# Designing a nanobody against a Massilia PEP-CTERM protein

How do you grip a surface made mostly of loops, where greasy side chains sit among acids, small polar groups and exposed backbone? That is the problem posed by this site on a PEP-CTERM protein-sorting domain-containing protein from Massilia. A binder must cover nonpolar surface while finding partners for the polar groups it takes out of water.

Target: MKSNNALPKPALLATLLLSVVMPAHAEITVFTNEASFLSAVQAAGTDRFDDLPTSELEAQLSRTAGAYGYRINAGPGDGGFFPVMNNGDVYLAPTLASDVVSFSAFSLGVFGFGGSFFATDAYGSYVSGRTIELTAMDGSGSTSYTLEGSSPTSFLGFLSTNPLTEVSLRTIGEQGNVYWATANDVVLAVPEPSAYAMFLVGAGIAACSVRRRRRVPYTSAK

Starting nanobody: QVQLQESGGGLVQAGGSLRLSCAASGSSLSYSIVGWYRQAPGKQRELLASISLGGYTDYADSVKDRFTISRDNAKNTVYLQINSLKPEDTAVYYCNSELYILGGEPIQYWGQGTQVTVSS

In silico complex, binder last:
Amino acid sequence: MKSNNALPKPALLATLLLSVVMPAHAEITVFTNEASFLSAVQAAGTDRFDDLPTSELEAQLSRTAGAYGYRINAGPGDGGFFPVMNNGDVYLAPTLASDVVSFSAFSLGVFGFGGSFFATDAYGSYVSGRTIELTAMDGSGSTSYTLEGSSPTSFLGFLSTNPLTEVSLRTIGEQGNVYWATANDVVLAVPEPSAYAMFLVGAGIAACSVRRRRRVPYTSAK
Amino acid sequence: QVQLQESGGGLVQAGGSLRLSCAASGSSLSYSIVGWYRQAPGKQRELLASISLGGYTDYADSVKDRFTISRDNAKNTVYLQINSLKPEDTAVYYCNSELYILGGEPIQYWGQGTQVTVSS
């Protein structure tokens, strides 16, 4: 008489390493400090606009910043550009105050964009207390940043997890005297090597974690 | 060459309304600050209403509750709705466009005006 007693299976609690599955999406980090921006990038190239004449230019400029090529457009009015000299610097501004300045057609692998962005009057003199807006775009999204009281010595930079496709610079049309959104010292760059490593780790975590049952929002947007 | 053409003026009884139009050719009015002015005989031209590059509107105190400026970018036209008209509103009404360019004074364009006559 043989009774077949099934041995009780050990209740092995599978210790699942909970990986936070975060959705991958565009992350464009904003820098208001130039040293911090330059620490996060490498191979930075600068376009100082010193070669530009102080005369009417076409609405599309082909430019270089060190080893990088890019394009600058003024539109939709297509009024062109009128570079202005102030204190030995050449600033770039659109001829029409209503035109948006768009930076695009970046060299392959440009992830960082920065420079000095500020308001001027019709003669290239700095105007304090004015608001301008920049919007940086990559292939999957955009980030806007509003500058209030930016000066010719201020810095704004964007670093994306994807190649940048466009950055736009505009006035917001506030009440008061008309002003121009003005650029100087445009900086283009690639991520520094540890930024690449962080990008790969993020993608690896998403690829190797648990089944995609549960969408956990990525909460470290900074 | 930017040209402005006003329309919508005419004779109207006191308490009536008109809609004035300013149609532009040669440039978009969205690139300009647009103002409506009026001038009665023997008086200086006065600013009534303006619309900024960002769409911010401003009005003279004398008309603030009766007049409304608006912009239709698709038609390249700026309107002035003028309500509760009084005999004192009788004047030639002018559209002005100020195009703001770098390196110089604003370029101003004026229409020829449209007559508004308010009978008592």
């Amino acid at each position: 008489m043989k009774s077949n007693n099934a041995l009780p299976k050990p209740a092995l609690l599978a210790t699942l390493l909970l990986s936070v599955v975060m959705p991958a999406h565009a992350e464009i980090t904003v820098f208001t400090n130039e040293a911090s921006f330059l620490s996060a990038v490498q191979a930075a190239g600068t376009d100082r606009f010193d070669d530009l004449p102080t005369s009417e230019l076409e609405a599309q400029l082909s430019r270089t910043a060190g080893a990088y090529g890019y394009r600058i457009n003024a539109g939709p009015g297509d009024g062109g550009f009128f570079p202005v000299m102030n204190n030995g610097d050449v600033y770039l501004a659109p001829t029409l105050a209503s035109d948006v300045v768009s930076f695009s057609a970046f060299s392959l692998g440009v992830f960082g964009f920065g420079g000095s962005f500020f308001a001027t009057d019709a003669y290239g003199s700095y105007v304090s207390g004015r608001t301008i807006e920049l919007t940086a775009m990559d292939g999957s999204g955009s980030t806007s940043y509003t500058l209030e009281g930016s000066s010719p010595t201020s810095f704004l930079g964007f670093l994306s997890t994807n190649p940048l496709t466009e950055v736009s610079l505009r006035t917001i049309g506030e009440q008061g005297n008309v002003y121009w959104a003005t650029a100087n010292d445009v900086v283009l760059a690639v991520p520094e090597p540890s930024a690449y490593a962080m990008f790969l780790v993020g993608a690896g975590i998403a690829a190797c974690s648990v089944r995609r049952r549960r969408r956990v929002p990525y909460t470290s947007a900074k | 060459q930017v040209q402005l053409q006003e329309s919508g003026g005419g004779l109207v009884q006191a308490g009536g309304s008109l809609r004035l139009s300013c149609a532009a050719s040669g440039s978009s009015l969205s690139y300009s600050i647009v103002g409506w002015y009026r001038q009665a005989p023997g008086k200086q031209r006065e600013l009534l209403a303006s619309i900024s590059l960002g769409g911010y509107t401003d009005y003279a105190d004398s008309v603030k509750d009766r007049f409304t400026i608006s912009r239709d970018n698709a038609k390249n036209t700026v309107y002035l709705q003028i309500n509760s008209l009084k005999p004192e509103d009788t004047a030639v009404y002018y559209c002005n466009s100020e195009l703001y360019i770098l390196g110089g004074e604003p370029i101003q364009y004026w229409g020829q005006g449209t007559q508004v006559t308010v009978s008592s």

All structures and binding outcomes here come from computation, and none is measured. Numbering is sequential along each chain and follows no antibody scheme. Each mutant is built on the best design so far, the incumbent, and compared with it.

Mutant 1. Problem: G104K adds a long, positive side chain to the binder's CDR3 loop, where glycine just grazes target A122 and Y123. Should we expect it to keep, gain or lose binding? Solution: It is likely to lose binding, so glycine stays. Lysine only brushes target E56 and Y123, and binder Y100 loses its backbone hydrogen bond with target A97. The loop may need glycine's flexibility to sit properly.

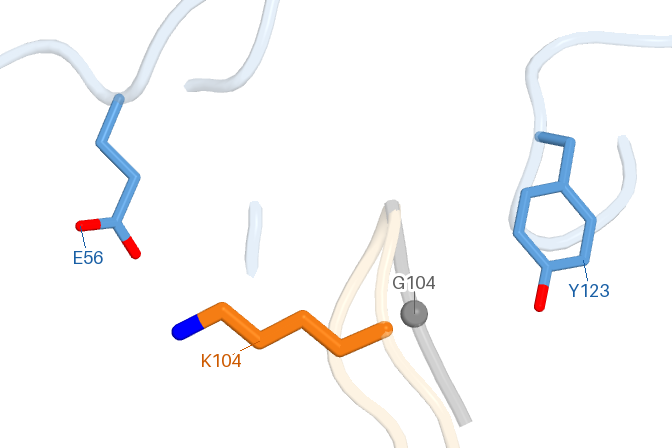
G104K near target E56 and Y123, with the old side chain gray, the new one orange and target residues blue. Throughout, dashed lines are the polar contacts of just the one model drawn; the text goes by what most predictions agree on, which may be fewer bonds.

Mutant 2. Problem: L53F puts an aromatic ring in CDR2, where leucine rests against target V178. Is this a better binder than the incumbent? Solution: Yes, it is predicted to be better, and it becomes the incumbent. Phenylalanine keeps V178 and reaches target A97 and S98, while the backbone of binder Y31 gains a hydrogen bond to S98. Binder Y56 shifts from target Q175 to G173, and binder E105 loses its hydrogen bond to target Y123. The broader ring probably fills this patch more completely.

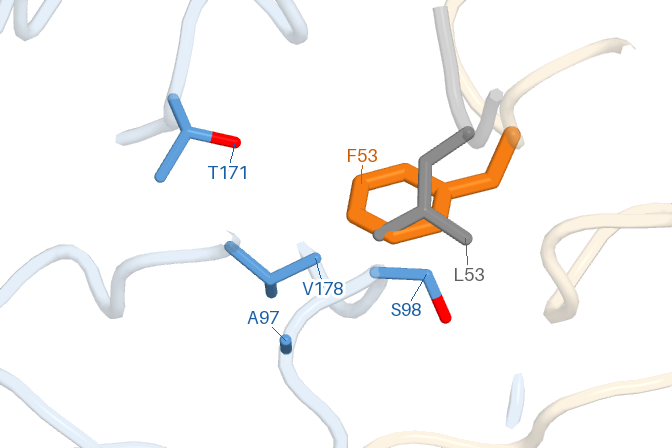
L53F with target A97, S98, T171 and V178.

Mutant 3. Problem: Y31R replaces a CDR1 tyrosine that lies against target P76 and G77 and hydrogen-bonds to the P76 backbone. Tighter, looser or the same? Solution: Looser, by prediction, so tyrosine stays. Arginine touches G77 and bonds to its backbone, and binder Y56 regains target Q175, but contact with P76 disappears. A flexible, charged side chain is probably a poor cover for proline's nonpolar ring.

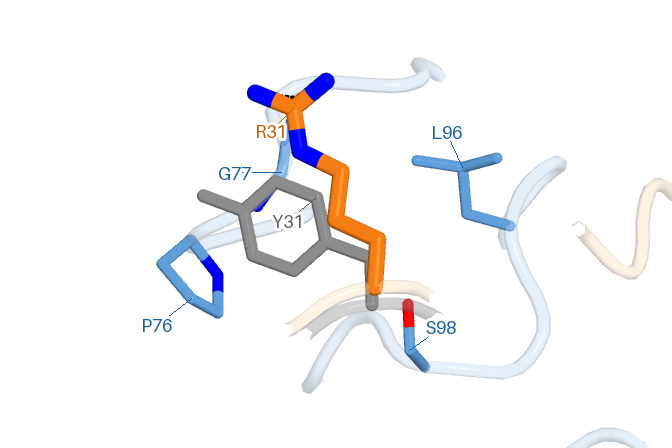
Y31R with target P76, G77, L96 and S98.

Mutant 4. Problem: Y56E puts an acid in CDR2, where tyrosine leans on target G173 and E174. Does it compromise recognition? Solution: No, predicted recognition is unaffected, and the incumbent stands. Glutamate contacts target G173 and Q175 and hydrogen-bonds to the backbone of E174 and Q175. Repulsion from the nearby E174 side chain may cancel the benefit of those bonds.

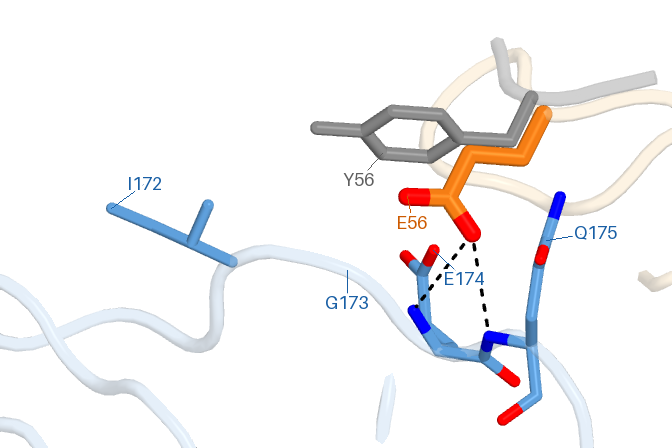
Y56E with target I172, G173, E174 and Q175.

Mutant 5. Problem: Y100K replaces a CDR3 tyrosine that nestles against target V178 and W180 and pairs backbone to backbone with target A97. What happens to binding? Solution: Predicted binding gets far weaker, and the mutation is dropped. The nanobody can no longer be placed reliably, so there are no new contacts to interpret. Trading an aromatic ring for a charge beside two hydrophobic residues plausibly removes an anchor.

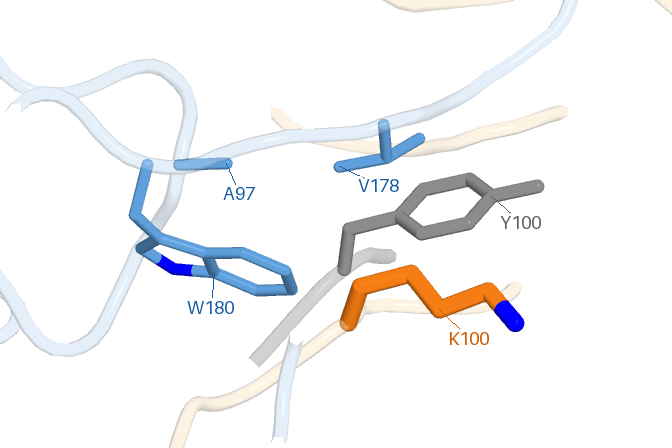
Y100K with target A97, V178 and W180.

Mutant 6. Problem: Y31F removes the hydroxyl through which binder Y31 bonds to the target's P76 backbone. What's the binding verdict? Solution: Indifferent, with no real change predicted, so the incumbent stays. Phenylalanine still covers target P76 and G77, and its backbone still bonds to target S98. This suggests that nonpolar contact matters more here than the hydroxyl.

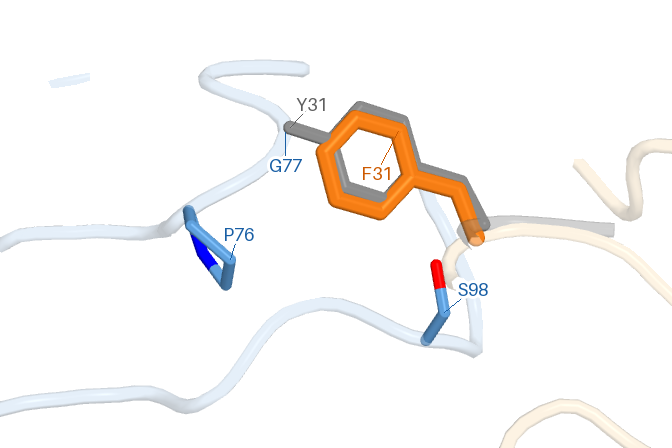
Y31F with target P76, G77 and S98.

Mutant 7. Problem: S52L enlarges a CDR2 serine that has no consistent contact with the target. Is binding expected to hold, rise or fall? Solution: It is likely to hold, and serine stays. Leucine reaches target I172 and E174, while binder I33, L47 and S50 engage target Q175. However, binder Y31 loses its bond to target P76, and binder Y56 and L99 leave target G173 and L96, respectively. Gains and losses appear to balance.

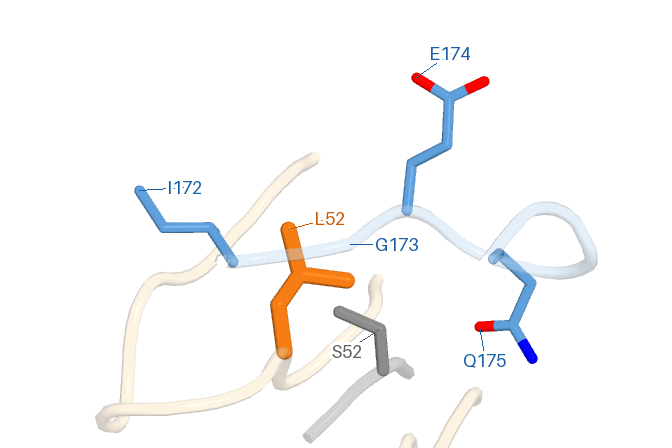
S52L with target I172, G173, E174 and Q175.

Mutant 8. Problem: F53P puts proline in place of the binder ring covering target A97, S98 and V178. Does it beat the incumbent? Solution: No, it is predicted to be a far poorer binder, and phenylalanine stays. No trustworthy bound arrangement emerges. Proline offers less surface and restricts the backbone, either of which could unsettle CDR2.

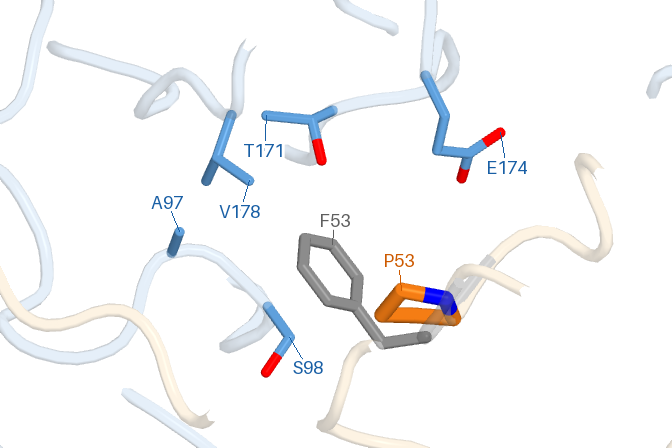
F53P with target A97, S98, T171, E174 and V178.

Mutant 9. Problem: G54N adds an amide side chain at a CDR2 glycine that makes no lasting target contact. Is binding tighter, looser or the same? Solution: Tighter in the prediction, making this the new incumbent. Asparagine hydrogen-bonds to target T171. Its short polar side chain seems to reach a partner that glycine leaves unused.

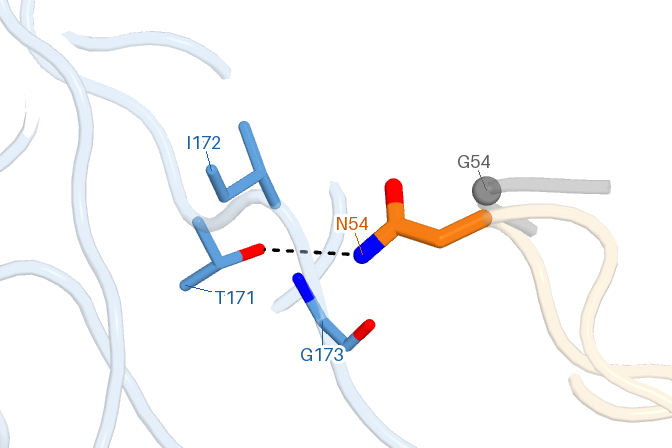
G54N with target T171, I172 and G173.

Mutant 10. Problem: F53P now comes with N54 next door, again replacing the binder ring that meets target A97, S98 and V178. Does it compromise recognition? Solution: Yes, predicted recognition is severely compromised, and the incumbent stands. Proline touches only S98. Losing A97 and V178 supports the idea that this position needs a large nonpolar surface.

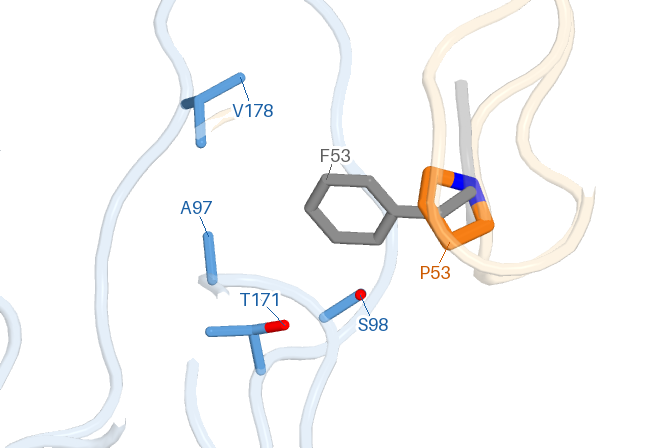
F53P with target A97, S98, T171 and V178.

Mutant 11. Problem: N54A leaves only a methyl group where the binder's asparagine bonds to target T171. What happens to binding? Solution: It is predicted to weaken, so asparagine stays. Alanine touches target I172, but its side chain cannot hydrogen-bond. That small nonpolar contact apparently fails to replace the link to T171.

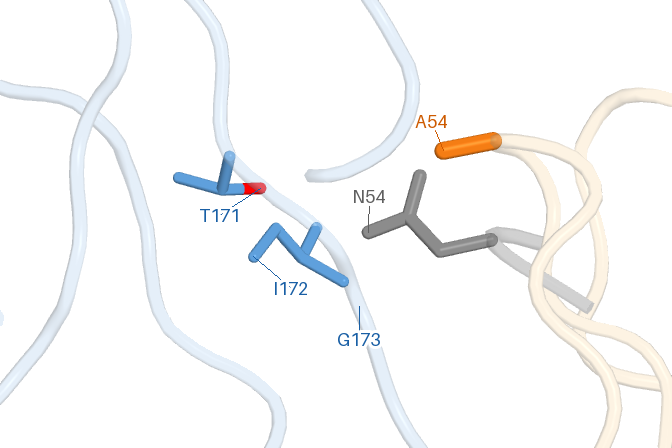
N54A with target T171, I172 and G173.

Mutant 12. Problem: N54H swaps the same asparagine, the partner of target T171, for a polar ring. What's the verdict? Solution: Indifferent, as computed binding hardly changes, and N54 remains. Histidine bonds to the T171 backbone, lies against target T171, I172 and E174, and bonds to E174 through both side chain and backbone. Both residues hydrogen-bond with T171, which may explain the tie, though it is unclear why the extra contacts add nothing.

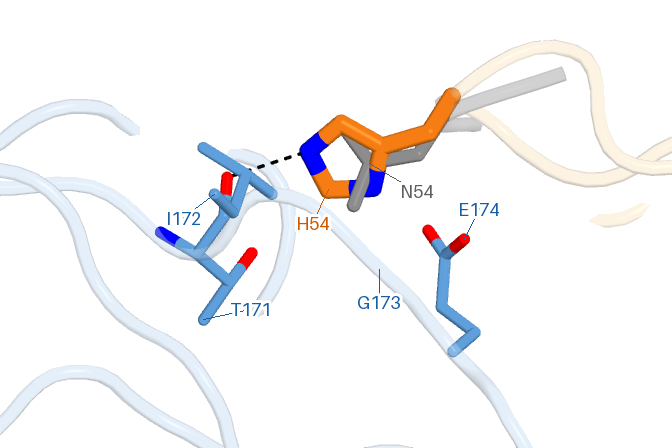
N54H with target T171, I172, G173 and E174.

Mutant 13. Problem: Y56V shrinks a binder tyrosine that now touches target G173 and Q175 and bonds to the backbone of target I172. Should it keep, gain or lose binding? Solution: It is expected to keep it, leaving the incumbent in place. Valine retains only the Q175 contact. With glutamate also tolerated, this side chain seems to matter little.

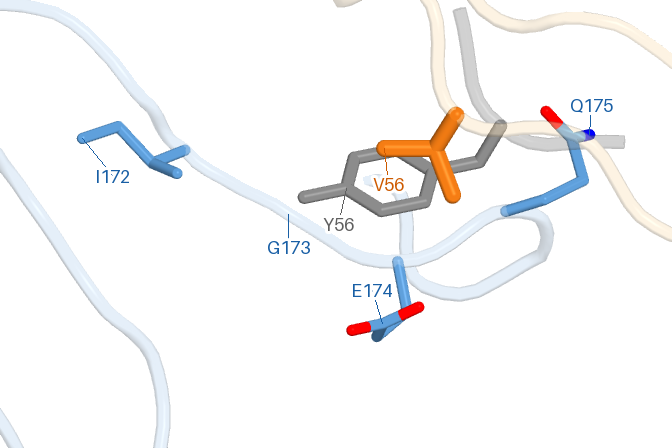
Y56V with target I172, G173, E174 and Q175.

Mutant 14. Problem: L102G removes a CDR3 side chain tucked among target F82, V84, A93, T95, A122 and W180. Is the mutant a better binder? Solution: No, the two are predicted to be on par, and leucine stays. Glycine gives up all that packing and keeps only the backbone pairing with T95. The contacts do not explain why so little changes, although the backbone bond may be what counts.

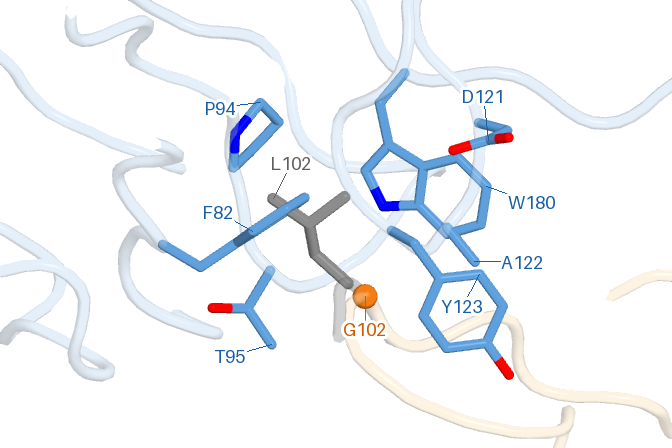
L102G with target F82, P94, T95, D121, A122, Y123 and W180.

Mutant 15. Problem: Y31L brings a branched nonpolar side chain to CDR1, where tyrosine covers target P76 and G77 and bonds to the P76 backbone. Tighter, looser or the same? Solution: Tighter, by prediction, and it becomes the incumbent. Leucine loses the P76 hydrogen bond but still covers both residues, and it now presses against target S98 while keeping its backbone bond there. Binder D58 gains contact with target Q175, and binder L102 loses target A93. Since phenylalanine only ties with tyrosine, leucine's shape probably supplies the advantage.

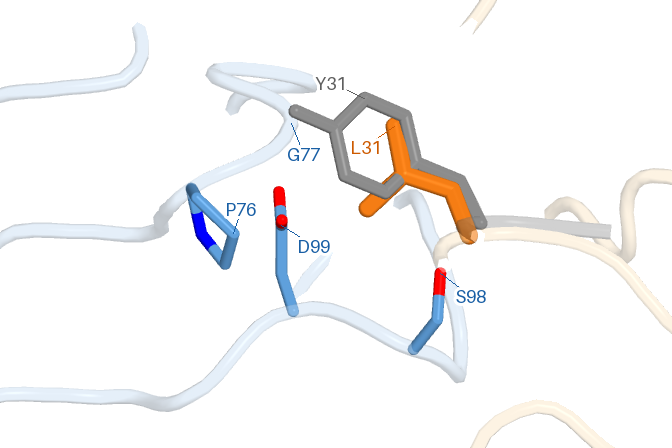
Y31L with target P76, G77, S98 and D99.

The best design overall is Y31L+L53F+G54N. It is predicted to bind far better than the starting nanobody, with a confidently modelled interface.

Final nanobody: QVQLQESGGGLVQAGGSLRLSCAASGSSLSLSIVGWYRQAPGKQRELLASISFNGYTDYADSVKDRFTISRDNAKNTVYLQINSLKPEDTAVYYCNSELYILGGEPIQYWGQGTQVTVSS

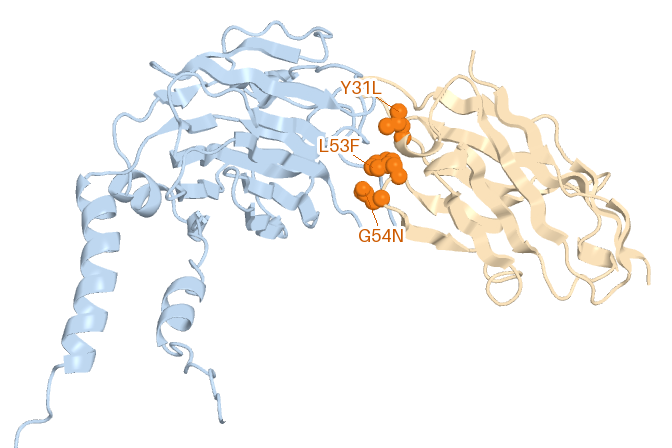
The final complex, with the target pale blue, the binder pale orange and the side chains of Y31L+L53F+G54N as orange spheres.

So what does this target want? The predictions favor aromatic side chains at binder positions 53 and 100, with F53 over target A97, S98 and V178, and Y100 against target V178 and W180. They favor a nonpolar residue at binder position 31 to cover target P76 and G77, with leucine the best of those tried. At binder position 54 they prefer asparagine or histidine, which can hydrogen-bond with target T171.

CDR3 also holds on through its backbone, pairing binder positions 100, 102 and 103 with target A97, T95 and A122. Binder positions 52, 56 and 102 tolerate the substitutions tried, even when their contacts change considerably. The changes to avoid in the binder, according to the predictions, are proline at 53 and lysine at 100 above all, followed by arginine at 31, lysine at 104, and glycine or alanine at 54.